# Varying a minibinder against a carrier domain protein

The target is a carrier domain-containing protein from Burkholderiaceae.

Target sequence: MKADLRSIISETACLDVPVASLSDTDDLYAVGLSSLGTIRVMLAIEEALGIEIPAELITFDLFQSIESLARMLASLKQDRRTECAPFAAMQRRE

Starting binder sequence: MSYREMQDRLREVAAKGQRLVDSVERGAAAGDSPETTRRRMAAVDREIPNMFMAVVRALEKSN

Co-folded model of the target and the binder:
Amino acid sequence: MKADLRSIISETACLDVPVASLSDTDDLYAVGLSSLGTIRVMLAIEEALGIEIPAELITFDLFQSIESLARMLASLKQDRRTECAPFAAMQRRE
Amino acid sequence: MSYREMQDRLREVAAKGQRLVDSVERGAAAGDSPETTRRRMAAVDREIPNMFMAVVRALEKSN
Repeated sequence: MKADLRSIISETACLDVPVASLSDTDDLYAVGLSSLGTIRVMLAIEEALGIEIPAELITFDLFQSIESLARMLASLKQDRRTECAPFAAMQRRE
Repeated sequence: MSYREMQDRLREVAAKGQRLVDSVERGAAAGDSPETTRRRMAAVDREIPNMFMAVVRALEKSN
């Protein structure tokens, strides 16, 4: 997971330092991640991993570090089955 | 809107943002004052996050 994130960030975010020099908790904005960079990283993550990040999780805090991105992705892998629509028959009357 | 539509719109936002940054930098190279350059870049820095979050909110609202 984090190795994949490091690859994606290295290719898309155009940071001021090599990604290899960063720890998982280092502040990406402090090393040059721009607002453009956050968009590009998000799109690259969704494409590379074949996922859809829920809109409520898309914040600028999400991109603060490799660790924050990894936590979000880990939670999505656990929650992917929540779209099985347990309430699919819930509201037909509308 | 779908996630595919959101992704396409975000790609367009990123491309527009890059063109805005390039335009400010070209103006500086062409002789714009430091004050003008700073003002234009600050406007771009406000606009890109606004466009990004507007697309995200549109996805959230339609779902």

All structures and binding effects here are computational predictions, not experimental measurements.

## 1. What does M6→A do?

The starting binder is our first template, the design to which a mutation is applied and compared. Its M6, in helix 1, only grazes target M42 and E46. Shortening it to alanine is strongly disfavored by the calculation, and no reliable binding pose emerges. Such light contacts hardly explain the effect, though methionine may help fill space between the two proteins.

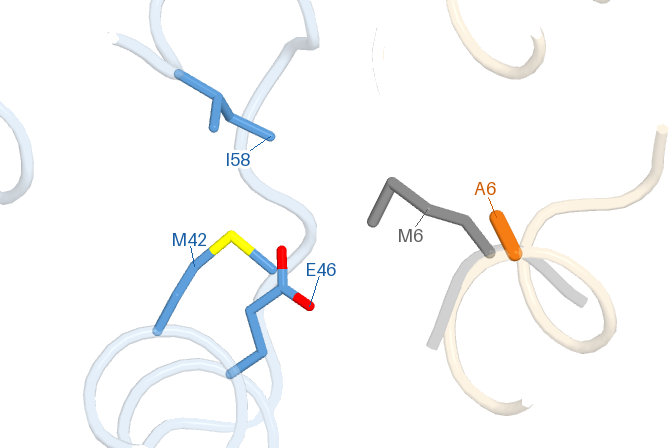
Binder M6→A overlaid on the template's pose, with the old side chain gray, the new one orange, and target M42, E46 and I58 blue. These views use one predicted model apiece and draw its polar contacts as dashes; the text goes by what most predictions agree on, which may be fewer bonds.

## 2. How does Q18→V fare?

Binder Q18, further along helix 1, rests against target L36. With valine, predicted binding is much weaker, and the binder cannot be placed with confidence. Although a hydrophobic group might seem a natural partner for leucine, this spot may prefer a polar side chain, or one that does not branch beside the backbone.

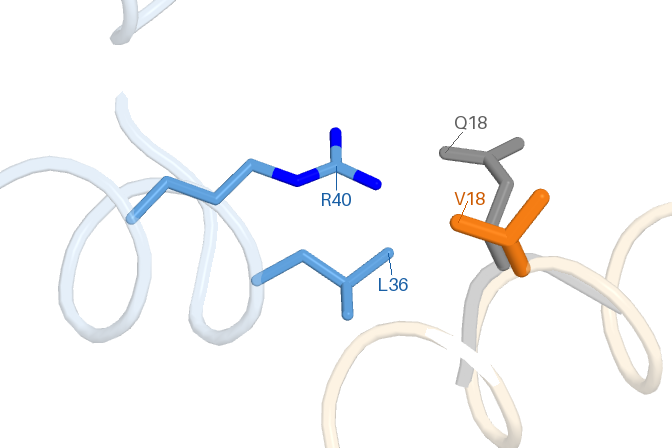
Binder Q18→V overlaid on the template's pose, near target L36 and R40.

## 3. What follows from E60→I?

Near the end of helix 2, binder E60 lies against target A55. Isoleucine here is computed to be favorable, and this design becomes the template. The new side chain also touches A55, whose methyl group probably suits a nonpolar neighbor better than a charged one. Elsewhere, binder Y3 gains packing and a hydrogen bond with target E46, which may contribute.

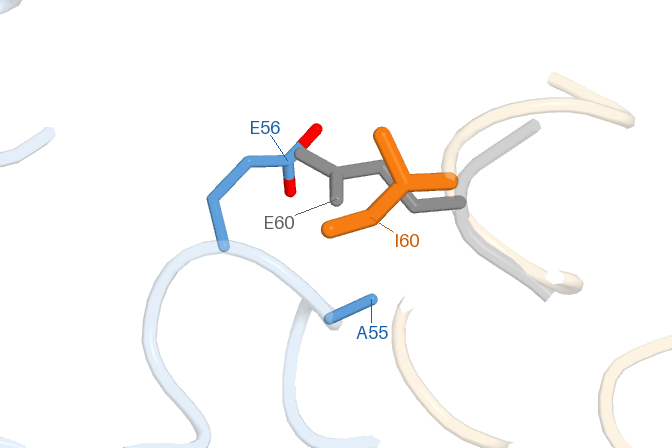
Binder E60→I beside target A55 and E56.

## 4. What is the effect of F52→M?

Binder F52 reaches from helix 2 into a largely hydrophobic patch formed by target T38, I39, M42, I58 and F60. The calculation disfavors methionine, which retains only I39 and F60 from that patch. Binder L10 also loses target L43, while the backbone of binder D45 gains a hydrogen bond to target S35. A broad, rigid ring probably fills this site better than a slender chain.

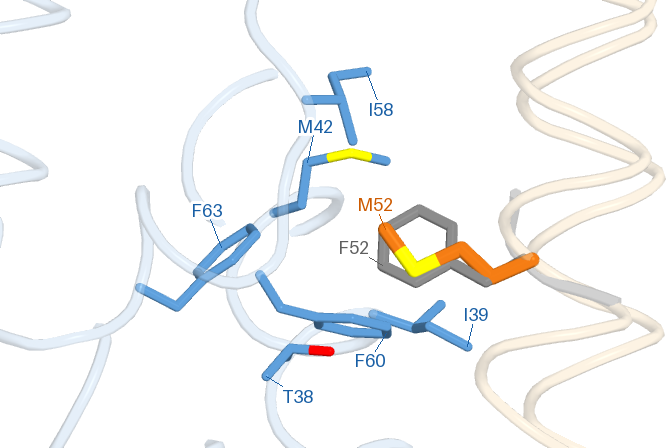
Binder F52→M among target T38, I39, M42, I58, F60 and F63.

## 5. What happens with L10→P?

In helix 1, binder L10 sits against target M42 and L43. Proline is computed to be highly unfavorable, leaving no trustworthy model of the complex. It lacks the backbone hydrogen that a helix uses for bonding, so it may distort helix 1 as well as remove leucine's packing.

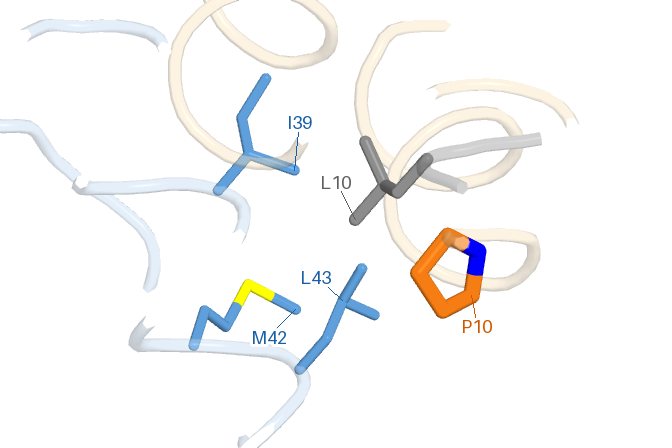
Binder L10→P overlaid on the template's pose, near target I39, M42 and L43.

## 6. How does D45→N compare?

Binder D45, in helix 2, makes only glancing contact with target S35. Asparagine keeps roughly the same shape without the negative charge. Predicted binding is weaker. The new residue brushes S35 just as lightly, so the contacts offer no explanation, although the charge may matter.

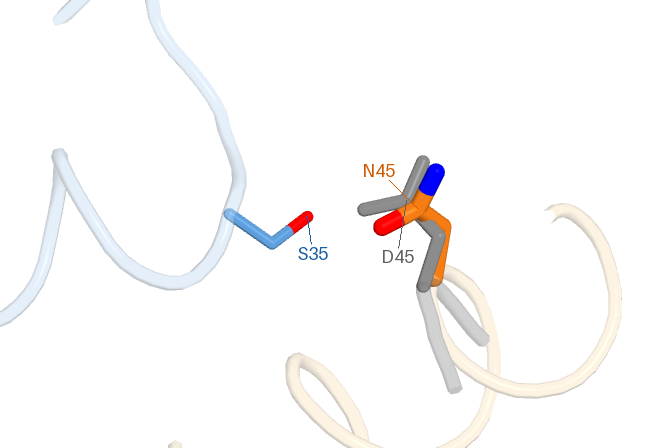
Binder D45→N next to target S35.

## 7. What does L10→W do?

This design puts the largest aromatic side chain where binder L10 meets target M42 and L43. The mutation is strongly disfavored by the calculation, and the binder's placement becomes uncertain. Tryptophan may be too bulky for a space that accommodates leucine.

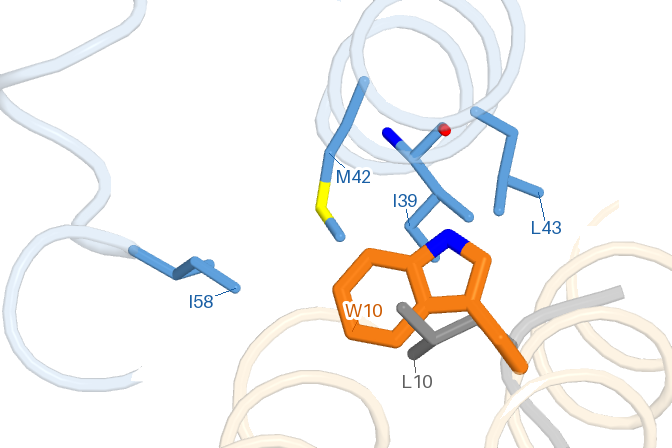
Binder L10→W overlaid on the template's pose, with target I39, M42, L43 and I58.

## 8. What comes of L10→I?

Isoleucine matches the size of binder L10 but presents a different shape to target M42 and L43. Predicted binding is far weaker, again without a dependable pose. Isoleucine branches closer to the backbone than leucine does. Taken with proline and tryptophan, this suggests that the site depends on leucine's particular shape, and that hydrophobicity alone is not enough.

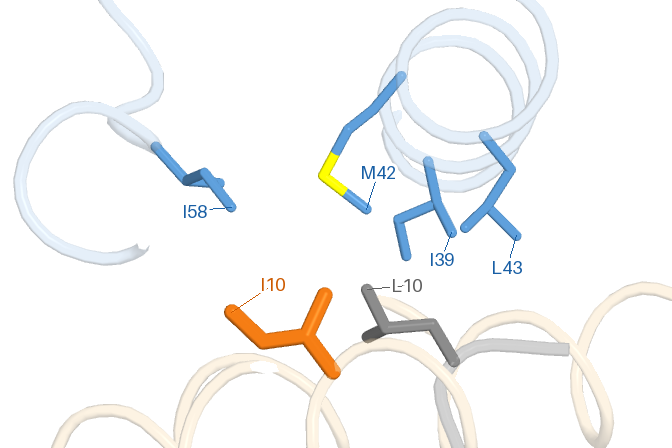
Binder L10→I near target I39, M42, L43 and I58.

## 9. How does V13→W fare?

Binder V13, a turn further along helix 1, nestles against target I39. Replacing it with tryptophan is computed to be very unfavorable, and no convincing complex results. The large ring system plausibly crowds a place where the helix runs close to the target.

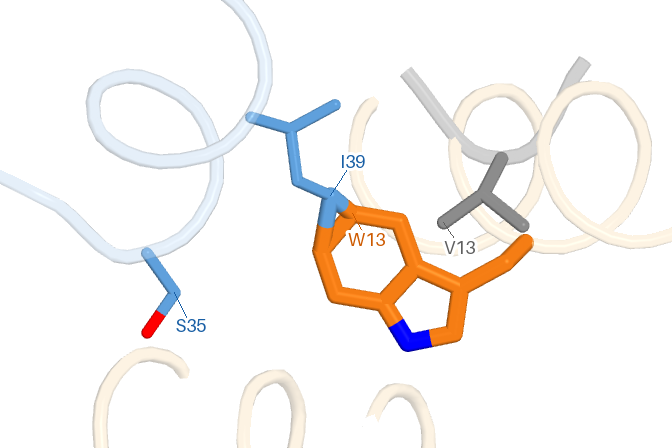
Binder V13→W beside target S35 and I39.

## 10. What is the effect of K16→Y?

Binder K16, in helix 1, has no consistent contact with the target. Tyrosine is favored by the calculation and joins I60 in the template. It makes no lasting target contact either, while binder L10 loses target L43 and binder I48 loses target L36. These contacts do not explain the gain; an effect on the binder's own fold or charge is possible.

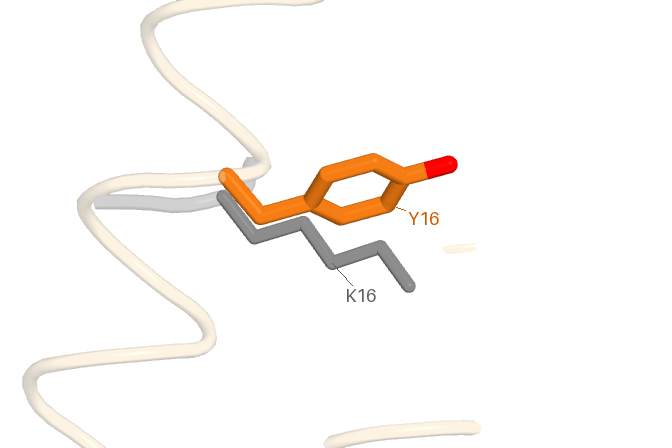
Binder K16→Y, with no target residue close enough to be drawn.

## 11. What happens with P49→G?

Binder P49 sits within helix 2 and presses against target S35 and F60. With glycine, predicted binding is much stronger, and the mutation is carried into the template.

Glycine itself only skims those residues. A turn away, however, binder D45 now forms hydrogen bonds with target S35, involving both backbone and side-chain atoms. Removing the proline ring may relax the helix or let it settle closer to the target. Glycine is usually a poor helix former, but here the room it leaves appears to outweigh that cost.

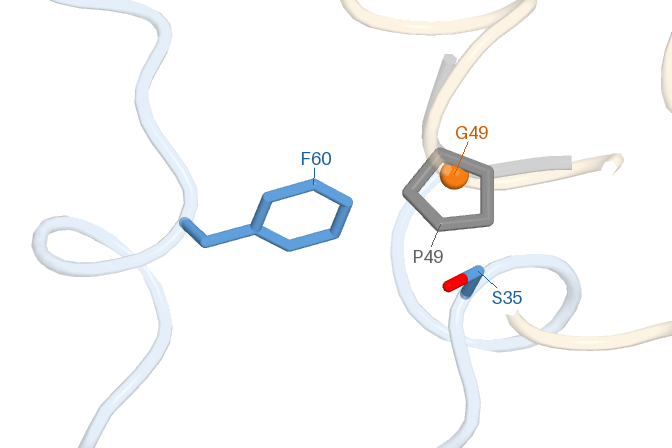
Binder P49→G near target S35 and F60.

## 12. What does Y3→M do?

At the start of helix 1, binder Y3 lies against target E46, E52 and I53, hydrogen bonding to E46 and to the backbone of I53. The calculation strongly disfavors methionine. Of those partners it keeps only E52, and new contacts from binder F52 to target F63 and binder V56 to target A55 do not compensate. Losing a ring that can both pack and donate a hydrogen bond is the likely cause.

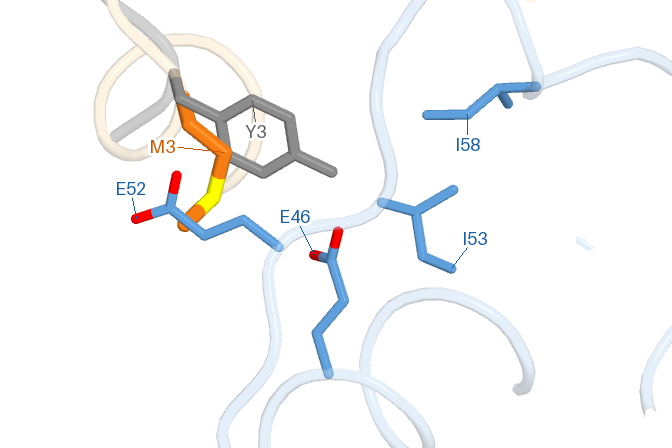
Binder Y3→M with target E46, E52, I53 and I58.

## 13. How does M53→L compare?

Binder M53, in helix 2, touches T59 and F60 in a target loop. Leucine leaves predicted binding about the same, so the template keeps methionine. The new side chain holds on to target F60 but not T59, suggesting that hydrophobic contact with the aromatic ring is sufficient here.

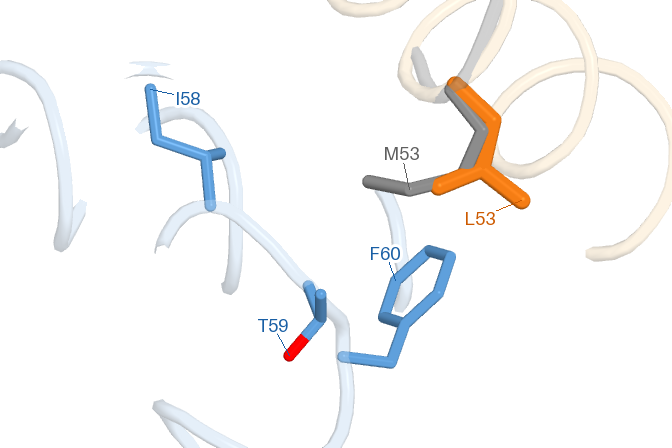
Binder M53→L beside target I58, T59 and F60.

## 14. What follows from R19→E?

This mutation reverses the charge of binder R19, a helix 1 residue with no persistent target contact. It is computed to be roughly neutral and is not adopted. Glutamate likewise finds no steady partner, and although binder I48 loses touch with target L36, the charge at this position seems to matter little.

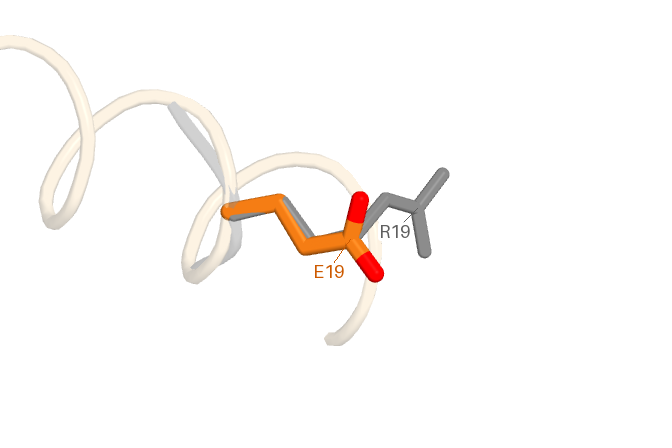
Binder R19→E, with no target residue near enough to show.

## 15. What comes of Q18→D?

In the current template, binder Q18 forms a hydrogen bond with target R40. Predicted binding is essentially unchanged with aspartate, and glutamine stays. Aspartate makes a salt bridge to the same arginine, but the attraction may be offset by the cost of drawing charged groups out of water. Set beside valine, tried on an earlier template, this points to a preference for polar residues.

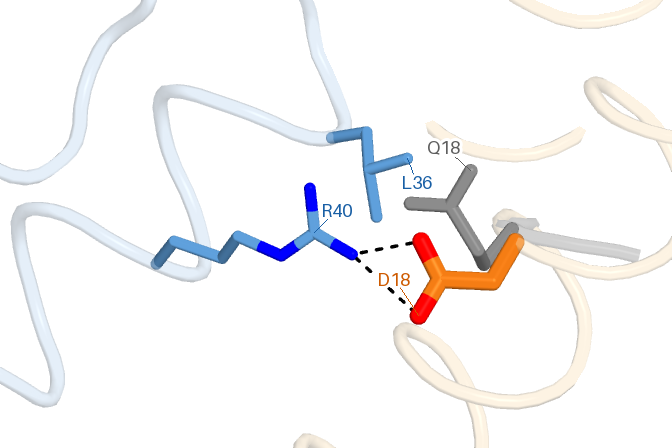
Binder Q18→D near target L36 and R40.

## 16. How does Y3→L fare?

Leucine replaces binder Y3, which touches target E52 and both packs and hydrogen bonds with target E46 and I53. This design is computed to be highly unfavorable. Leucine reaches only E52, while binder F52, V56 and I60 gain contacts with target F63, A55 and E56, respectively. As with methionine, extra packing elsewhere apparently cannot replace a ring with a polar group.

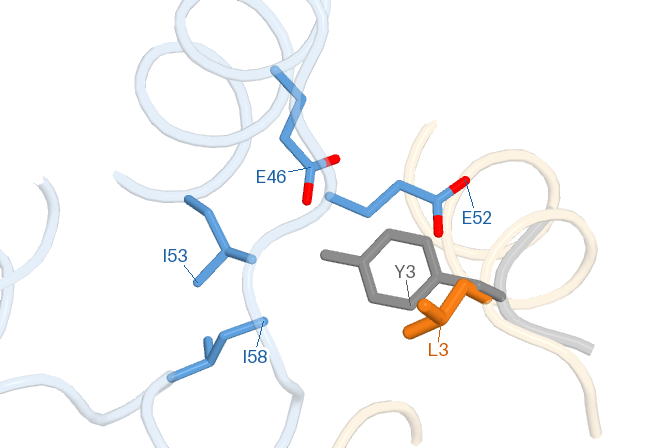
Binder Y3→L among target E46, E52, I53 and I58.

## 17. What happens with Y3→H?

Histidine brings a smaller ring to the place where binder Y3 meets target E46, E52 and I53. The calculation neither favors nor disfavors it, and the template retains tyrosine. Histidine preserves the hydrogen bond to E46 and the packing against E46 and E52, but gives up I53. Binder V56 also regains target A55, while binder F52 loses target M42. Comparison with methionine and leucine suggests that engaging target E46 matters more than reaching I53.

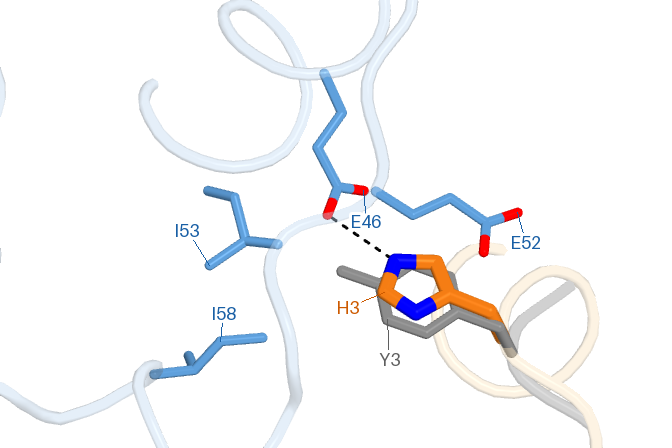
Binder Y3→H beside target E46, E52, I53 and I58.

## What does this target want from a binder?

The best design of the series combines E60→I, K16→Y and P49→G, and its predicted binding is much stronger than that of the starting binder, with a confidently modelled interface.

Final binder sequence: MSYREMQDRLREVAAYGQRLVDSVERGAAAGDSPETTRRRMAAVDREIGNMFMAVVRALIKSN

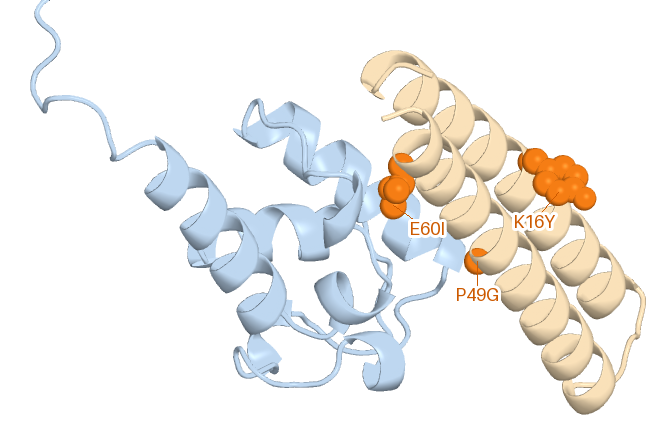
The final complex, with the target pale blue, the binder pale orange, and side chains that differ from the start shown as orange spheres.

The predictions favor a closely fitted hydrophobic center. Binder F52 spreads its ring across target T38, I39, M42, I58 and F60, while binder M6, L10 and V13 meet target I58, M42 and I39, respectively. The preferred side chains are a long one at position 6, leucine at 10 and a compact one at 13. Toward the edge, methionine or leucine at binder position 53 suits target F60, and isoleucine is preferred to glutamate at binder position 60, opposite target A55. Binder Q7, I48, V56 and L59 also line the interface but were not varied.

Around that center, the calculations favor specific polar partners: a hydrogen-bonding ring at binder position 3 for target E46, glutamine or aspartate at 18 for target R40, and aspartate at 45 for target S35. Glycine at binder position 49 appears to help that last pairing form. Tyrosine at 16 is favored for reasons the contacts do not reveal.

The predictions argue against putting methionine or leucine at binder position 3, trimming M6 to alanine, reshaping L10, crowding position 13 with tryptophan, or placing valine at 18. They also disfavor asparagine at 45, methionine at 52, and proline at either helical position where it was examined.